A binder at this site has to cover exposed leucine, valine and alanine side chains while accommodating the acidic and basic residues around them. The target was a protein-glutamate methylesterase from Acidobacteriota, possibly a single domain of it, and the binder was a 116-residue nanobody. All structures and mutation effects described here came from computation, not from experiment.

Target sequence: MAVREAQHNDSVEPGVINIAPAGQQMTVSRSTALKTTIRLSNHPPNMLHVPSVDVLMLSVAEAFRSSAMGIILTGMGSDGALGMKAILDAGGITVGQDAASCTVYGMPRTCAERGILQRVVPLERIPEQVLIATCYRRRA

Starting nanobody: QVQLQESGGGLVQPGGSLRLSCAASGDVDSIDLMGWYRQSPGKQRELVATIYKNGDTFHVYSVKGRFTISRENAKNAWYLQMNSLKPEDTGVYYCHALGLYIPSSWGQGTQVTVSS

Computed backbone of the complex, before any changes:
């Protein structure tokens, strides 16, 4: 699994983790049936979070529909709750970190309290949820 | 619980302007975020701009500086002002109401065509 800081116009590829750069909003858009592209943009100063979890997840819900998975981990406030709702409504999978393993139980608490999360698990079990959802098989 | 109707689309020359309107009815007070999306021929629907109930906005890179999302609370209406239109802006534009306590809702769409 390769990890990189996303660049504007990168393609979304299997096996690659793209990290949103600080200070920019990250969205994805499906430009053809076979290609999904990362877009980075500066944002008006009136948004509390840059990058915003909601903004990213809204774009993911449309680009990937029922193939999307949303995971909310430790964080402050409620950014991500609307994005998770959009992923759920598009038929995607929604997972949150439980209260016991959160350093700050903000975004996962908001999502859990609103009934948006299909699964709530400890932090150490989050990688397992990703493997299950992607049908990843470990080598013996 | 929320019904949406878009209007204001049409045929326009490159460099022209249009203002799209989204009129909402029903449980409008439960809308936490309104979004404009577009679907170009042969592509999936994509986010264009959002406005939160508190007034915070976001516009995607390709439309920043040309499009402005706004709302008029007195009329339960949201707008997308589209300036400096380009042929690649051609598509069906939808508004989308999202709220934590209501089912999400899409309008039926309004066609925007930018061509010479």
């Amino acid at each position: 699994m390769a990890v990189r800081e996303a660049q504007h116009n990168d393609s979304v590829e299997p096996g690659v983790i793209n990290i949103a750069p600080a200070g920019q909003q990250m969205t994805v858009s499906r430009s053809t049936a076979l290609k999904t592209t990362i877009r980075l943009s500066n944002h008006p100063p009136n948004m509390l979070h840059v990058p915003s979890v909601d903004v990213l997840m809204l774009s993911v819900a449309e680009a990937f529909r029922s193939s999307a998975m949303g995971i909310i981990l430790t964080g402050m406030g409620s950014d991500g709750a609307l994005g998770m709702k959009a992923i759920l409504d598009a038929g995607g999978i929604t997972v949150g970190q439980d209260a016991a393993s959160c350093t700050v139980y903000g975004m996962p608490r908001t999502c859990a309290e609103r009934g948006i999360l299909q699964r709530v698990v400890p932090l150490e079990r989050i990688p397992e949820q990703v493997l299950i959802a992607t049908c990843y098989r470990r080598r013996a | 619980q929320v019904q949406l109707q878009e209007s204001g689309g049409g045929l326009v020359q490159p460099g022209g302007s249009l203002r799209l309107s989204c009129a909402a009815s029903g449980d409008v007070d439960s809308i936490d975020l309104m979004g404009w999306y577009r679907q170009s021929p042969g592509k999936q629907r994509e986010l264009v701009a959002t406005i939160y109930k508190n007034g915070d906005t976001f516009h995607v890179y390709s439309v920043k500086g040309r499009f402005t999302i706004s709302r008029e609370n007195a009329k339960n209406a949201w707008y997308l002002q589209m300036n400096s239109l380009k042929p690649e802006d051609t598509g069906v534009y939808y508004c989308h109401a999202l709220g934590l306590y209501i089912p999400s809702s899409w309008g039926q769409g309004t066609q925007v065509t930018v061509s010479s």

Residues are numbered sequentially along each chain, not by an antibody scheme. A script chose each mutation and applied it to the template, the best design up to that point.

## Variant 1: L98F

L98F put an aromatic ring in place of a CDR3 leucine that rested against L82, K85 and A86 on a target helix. In the prediction, the mutation appeared to compromise binding severely, and it was dropped. No reliable binding pose emerged, so the ring's contacts were unknown. It may have fitted the helix surface less well than leucine.

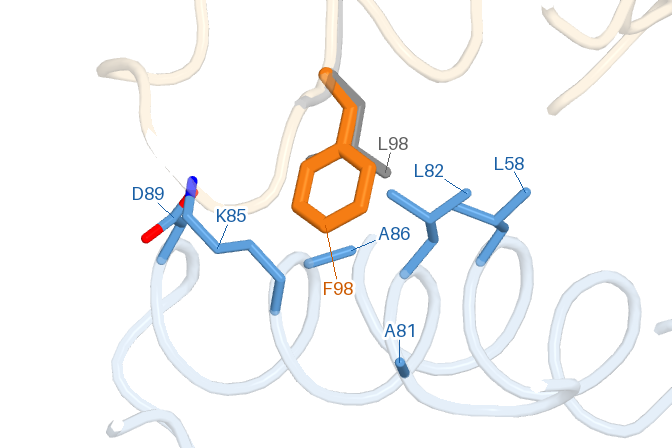
L98F laid onto the template's pose near target L82, K85 and A86, with the old side chain gray, the new one orange and target residues blue. Dashes in these pictures mark polar contacts in a single prediction; a bond that most other predictions lack is treated as absent in the text.

## Variant 2: L100Y

L100Y changed a CDR3 leucine that touched target A81, L82 and R114. Once it was made, the predicted interaction was strengthened, and this variant became the template. The tyrosine kept those contacts and added a hydrogen bond to R114, while binder S104 gained a backbone hydrogen bond to target D89. Tyrosine probably suited this spot by offering both a ring for the nonpolar residues and a polar partner for the arginine.

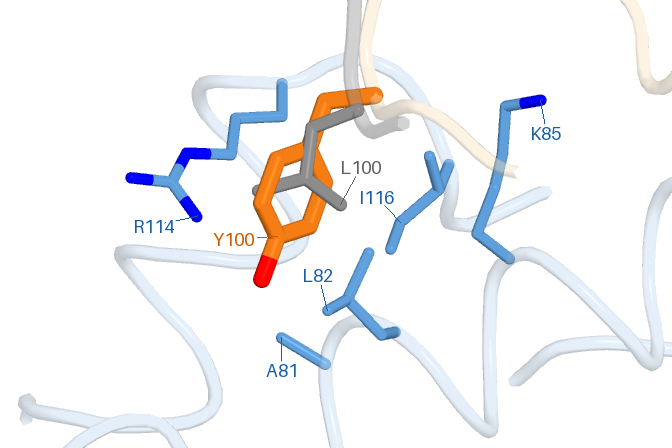
L100Y beside target A81, L82, K85, R114 and I116.

## Variant 3: L98F

L98F was tried again, now alongside Y100, with the leucine still contacting target L82, K85 and A86. Against the template, the variant was predicted to bind far more weakly and was discarded. Again the binder could not be placed with confidence, suggesting that Y100 did not make the ring any easier to accommodate.

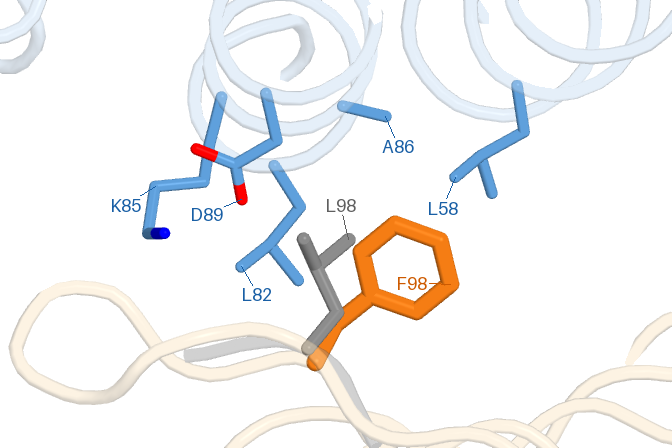
L98F with target L58, L82, K85, A86 and D89.

## Variant 4: L33I

L33I altered a CDR1 leucine that bridged target L58 and L82. The L33I form was modelled as gripping the target much less tightly and was not kept. Isoleucine reached only L82. Binder Y52 also lost its contact with target L82, and binder Y100 its hydrogen bond to target R114. Moving the branch closer to the backbone probably spoiled the fit, despite similar size and hydrophobicity.

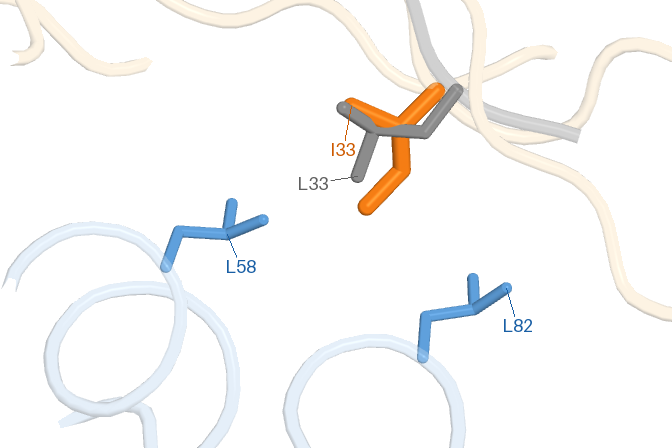
L33I with target L58 and L82.

## Variant 5: P103L

P103L replaced a CDR3 proline that only grazed target K85 and D89. After the mutation, the binder was expected to bind far more loosely, so the proline stayed. No dependable pose was found. The proline's marginal contacts did not explain this, but its restricted backbone may have held the loop in shape.

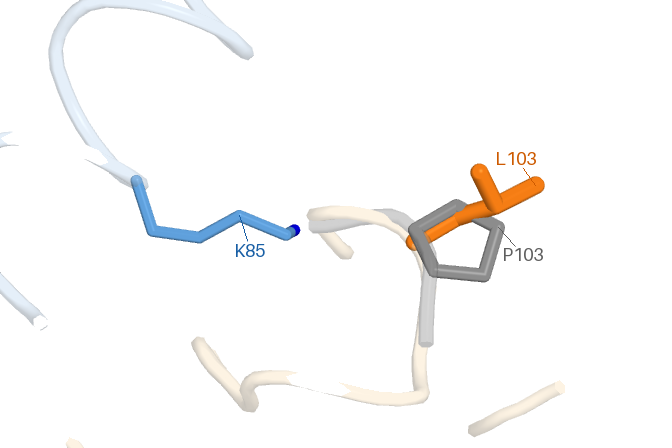
P103L laid onto the template's pose near target K85.

## Variant 6: S104N

S104N enlarged a CDR3 serine that lay against target D89 and formed both side-chain and backbone hydrogen bonds with it. As computed, S104N appeared to impair binding greatly, and the template stood. Asparagine kept the contact and the backbone bond but lost the side-chain bond. Its longer amide presumably could not meet the carboxylate as the short hydroxyl had.

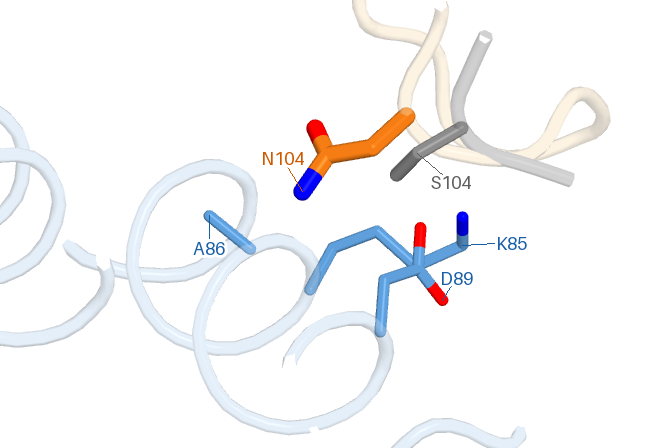
S104N beside target K85, A86 and D89.

## Variant 7: F58Y

F58Y added a hydroxyl to a CDR2 phenylalanine that sat on target Q25, T27 and V55. With this change, the predicted interaction was badly undermined, and the variant was set aside. The ring still met Q25 and V55 but no longer T27, and binder Y100 lost its hydrogen bond to target R114. Accommodating the polar group may have shifted the ring and the binder with it.

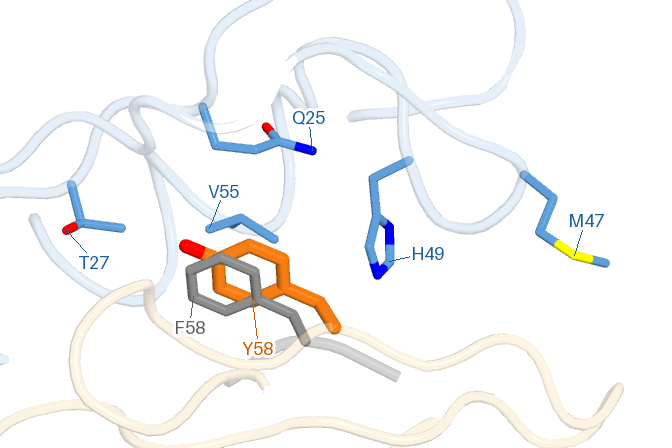
F58Y among target Q25, T27, M47, H49 and V55.

## Variant 8: F58H

F58H put a smaller, polar ring where the same phenylalanine met target Q25, T27 and V55. Compared with the template, its computed binding was much weaker, so F58 was retained. Histidine also missed T27, and hydrogen bonds vanished between binder K64 and the target N42 backbone and between binder Y100 and target R114. Since a larger and a smaller ring lost the same contact, the site seemed to prefer phenylalanine's shape and nonpolar character.

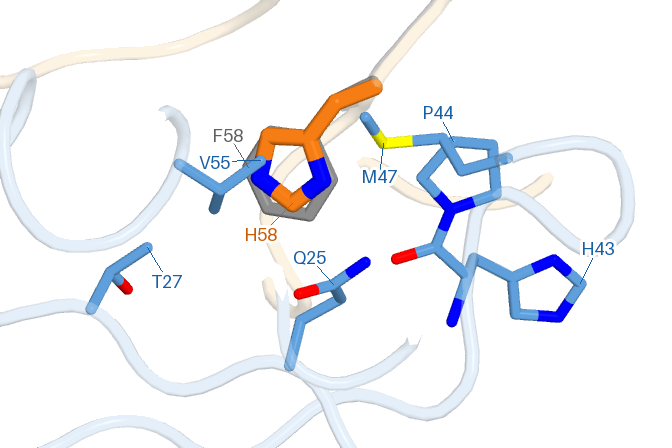
F58H among target Q25, T27, H43, M47 and V55.

## Variant 9: P103Q

P103Q put a flexible, polar residue in place of the proline that skimmed target K85 and D89. This form was predicted to hold the target far less tightly and was dropped. It gave no trustworthy pose. Polar and nonpolar replacements had now fared alike, which pointed to loss of the proline ring as the likely cause.

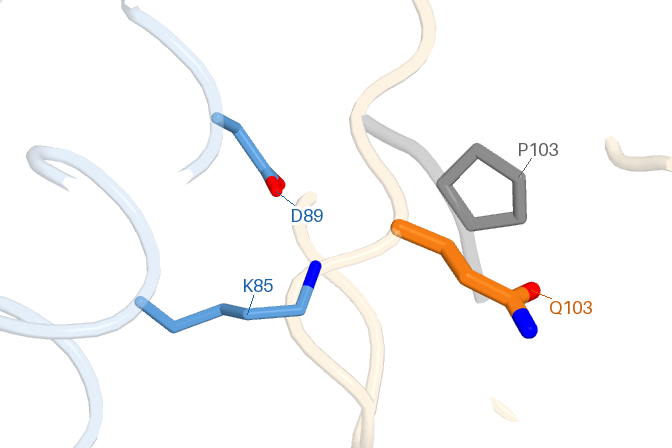
P103Q laid onto the template's pose near target K85 and D89.

## Variant 10: S104F

S104F exchanged the serine bonded to target D89 for a large hydrophobic residue. After S104F, modelled binding was much looser, and the template was unchanged. The binder's position was too uncertain to assign contacts. Phenylalanine's side chain cannot donate a hydrogen bond to aspartate, and its bulk may also have crowded the helix.

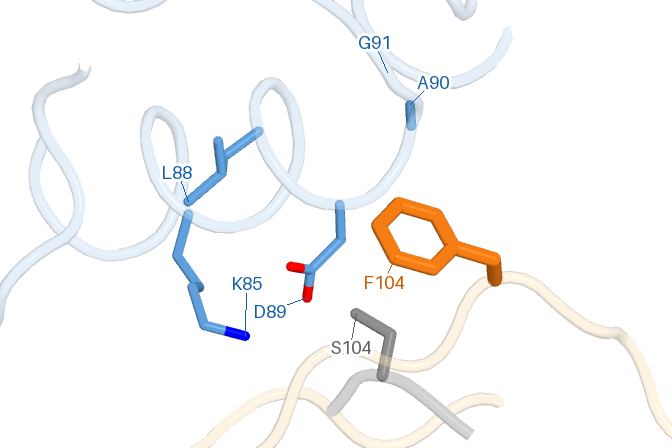
S104F laid onto the template's pose near target K85, L88, D89 and A90.

## Variant 11: L33Y

L33Y introduced tyrosine where the CDR1 leucine spanned target L58 and L82. By the calculation, it appeared to compromise binding heavily and was not carried forward. No convincing pose resulted. Together with L33I, this suggested a space closely matched to leucine, tolerating neither different branching nor a large ring.

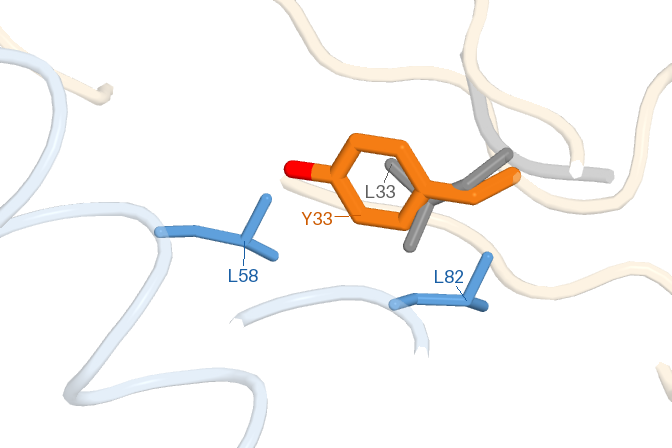
L33Y with target L58 and L82.

## Variant 12: L98M

L98M substituted an unbranched chain for the leucine lying on target L82, K85 and A86. Once it was made, the computed interaction was sharply weakened, so L98 remained. The complex could not be modelled reliably. As both methionine and phenylalanine are hydrophobic, leucine's compact, branched shape was probably what mattered.

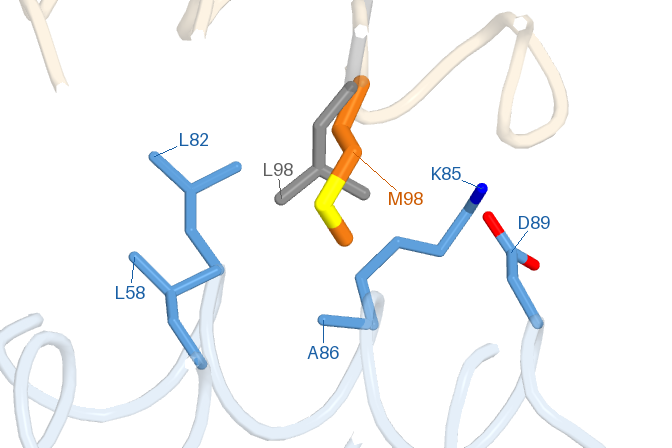
L98M laid onto the template's pose near target L58, L82, K85 and A86.

## Variant 13: S104E

S104E placed an acid where serine had hydrogen-bonded to target D89. Relative to the template, the variant was expected to bind far more weakly and was discarded. It had no well-defined pose. Like the earlier replacements, it removed the small hydroxyl side chain, and repulsion from D89 may have added to the cost.

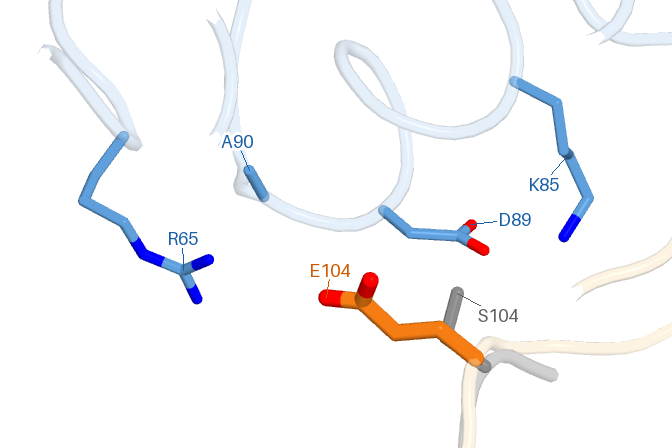
S104E laid onto the template's pose near target R65, K85, D89 and A90.

## Variant 14: S104H

S104H set an imidazole ring in place of the serine paired with target D89. The S104H form had a much weaker predicted grip, and serine was kept. Its placement on the target was unresolved. Histidine and asparagine can both donate hydrogen bonds, so the position probably required serine's small size as well as a donor.

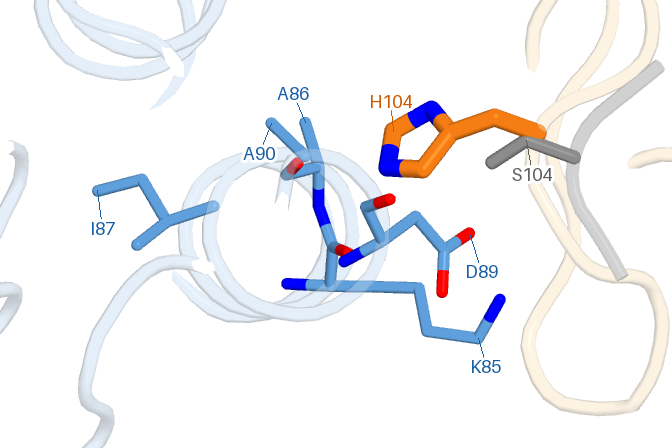
S104H laid onto the template's pose near target K85, A86, D89 and A90.

## Variant 15: T57N

T57N changed a CDR2 threonine that just brushed target M47. After T57N, the binder was predicted to bind more tightly, and the variant became the template. Asparagine made only glancing contact with target N46 and M47, but binder T50 now rested on target L58. The new residue's own contacts did not account for the gain, which may have come from a small adjustment of CDR2.

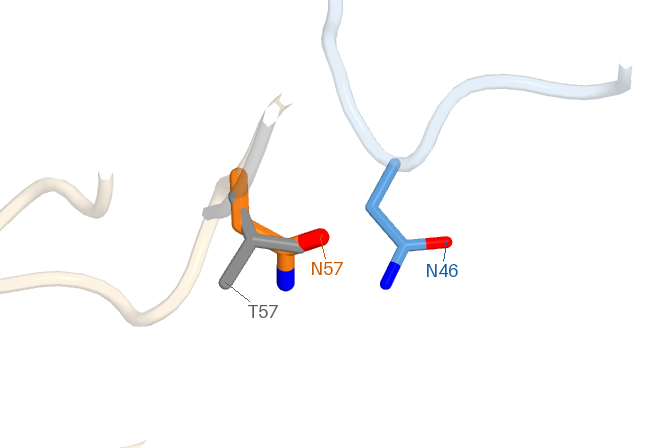
T57N beside target N46.

## Final design

The best design carried T57N+L100Y. It was predicted to bind far better than the starting nanobody, with moderate confidence in the modelled interface.

Final nanobody: QVQLQESGGGLVQPGGSLRLSCAASGDVDSIDLMGWYRQSPGKQRELVATIYKNGDNFHVYSVKGRFTISRENAKNAWYLQMNSLKPEDTGVYYCHALGYYIPSSWGQGTQVTVSS

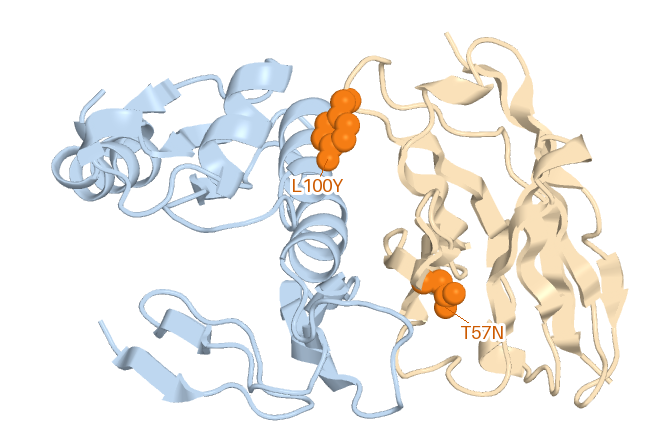
The whole final complex, with the target pale blue, the binder pale orange and the T57N+L100Y side chains as orange spheres.

## What this target wants

The predictions favored a closely fitted hydrophobic center: binder L33 across target L58 and L82, binder L98 against target L82, K85 and A86, and binder F58 on target Q25, T27 and V55. Beside the charged residues, they favored tyrosine at binder position 100 to bond with target R114, and a small hydroxyl, serine, at 104 to bond with target D89. Proline at 103 and asparagine at 57 were also preferred, perhaps for their effects on loop shape.

The modelled interface also included binder Y52 hydrogen-bonded to target D54, a salt bridge from binder R45 to target E62, and backbone bonds from binder G99 and I102 to target K85, though no mutation tested these positions.

The predictions argued against reshaping the leucines at binder positions 33 and 98, even conservatively, making the ring at 58 more polar, removing the proline at 103, or placing a larger or acidic side chain at 104.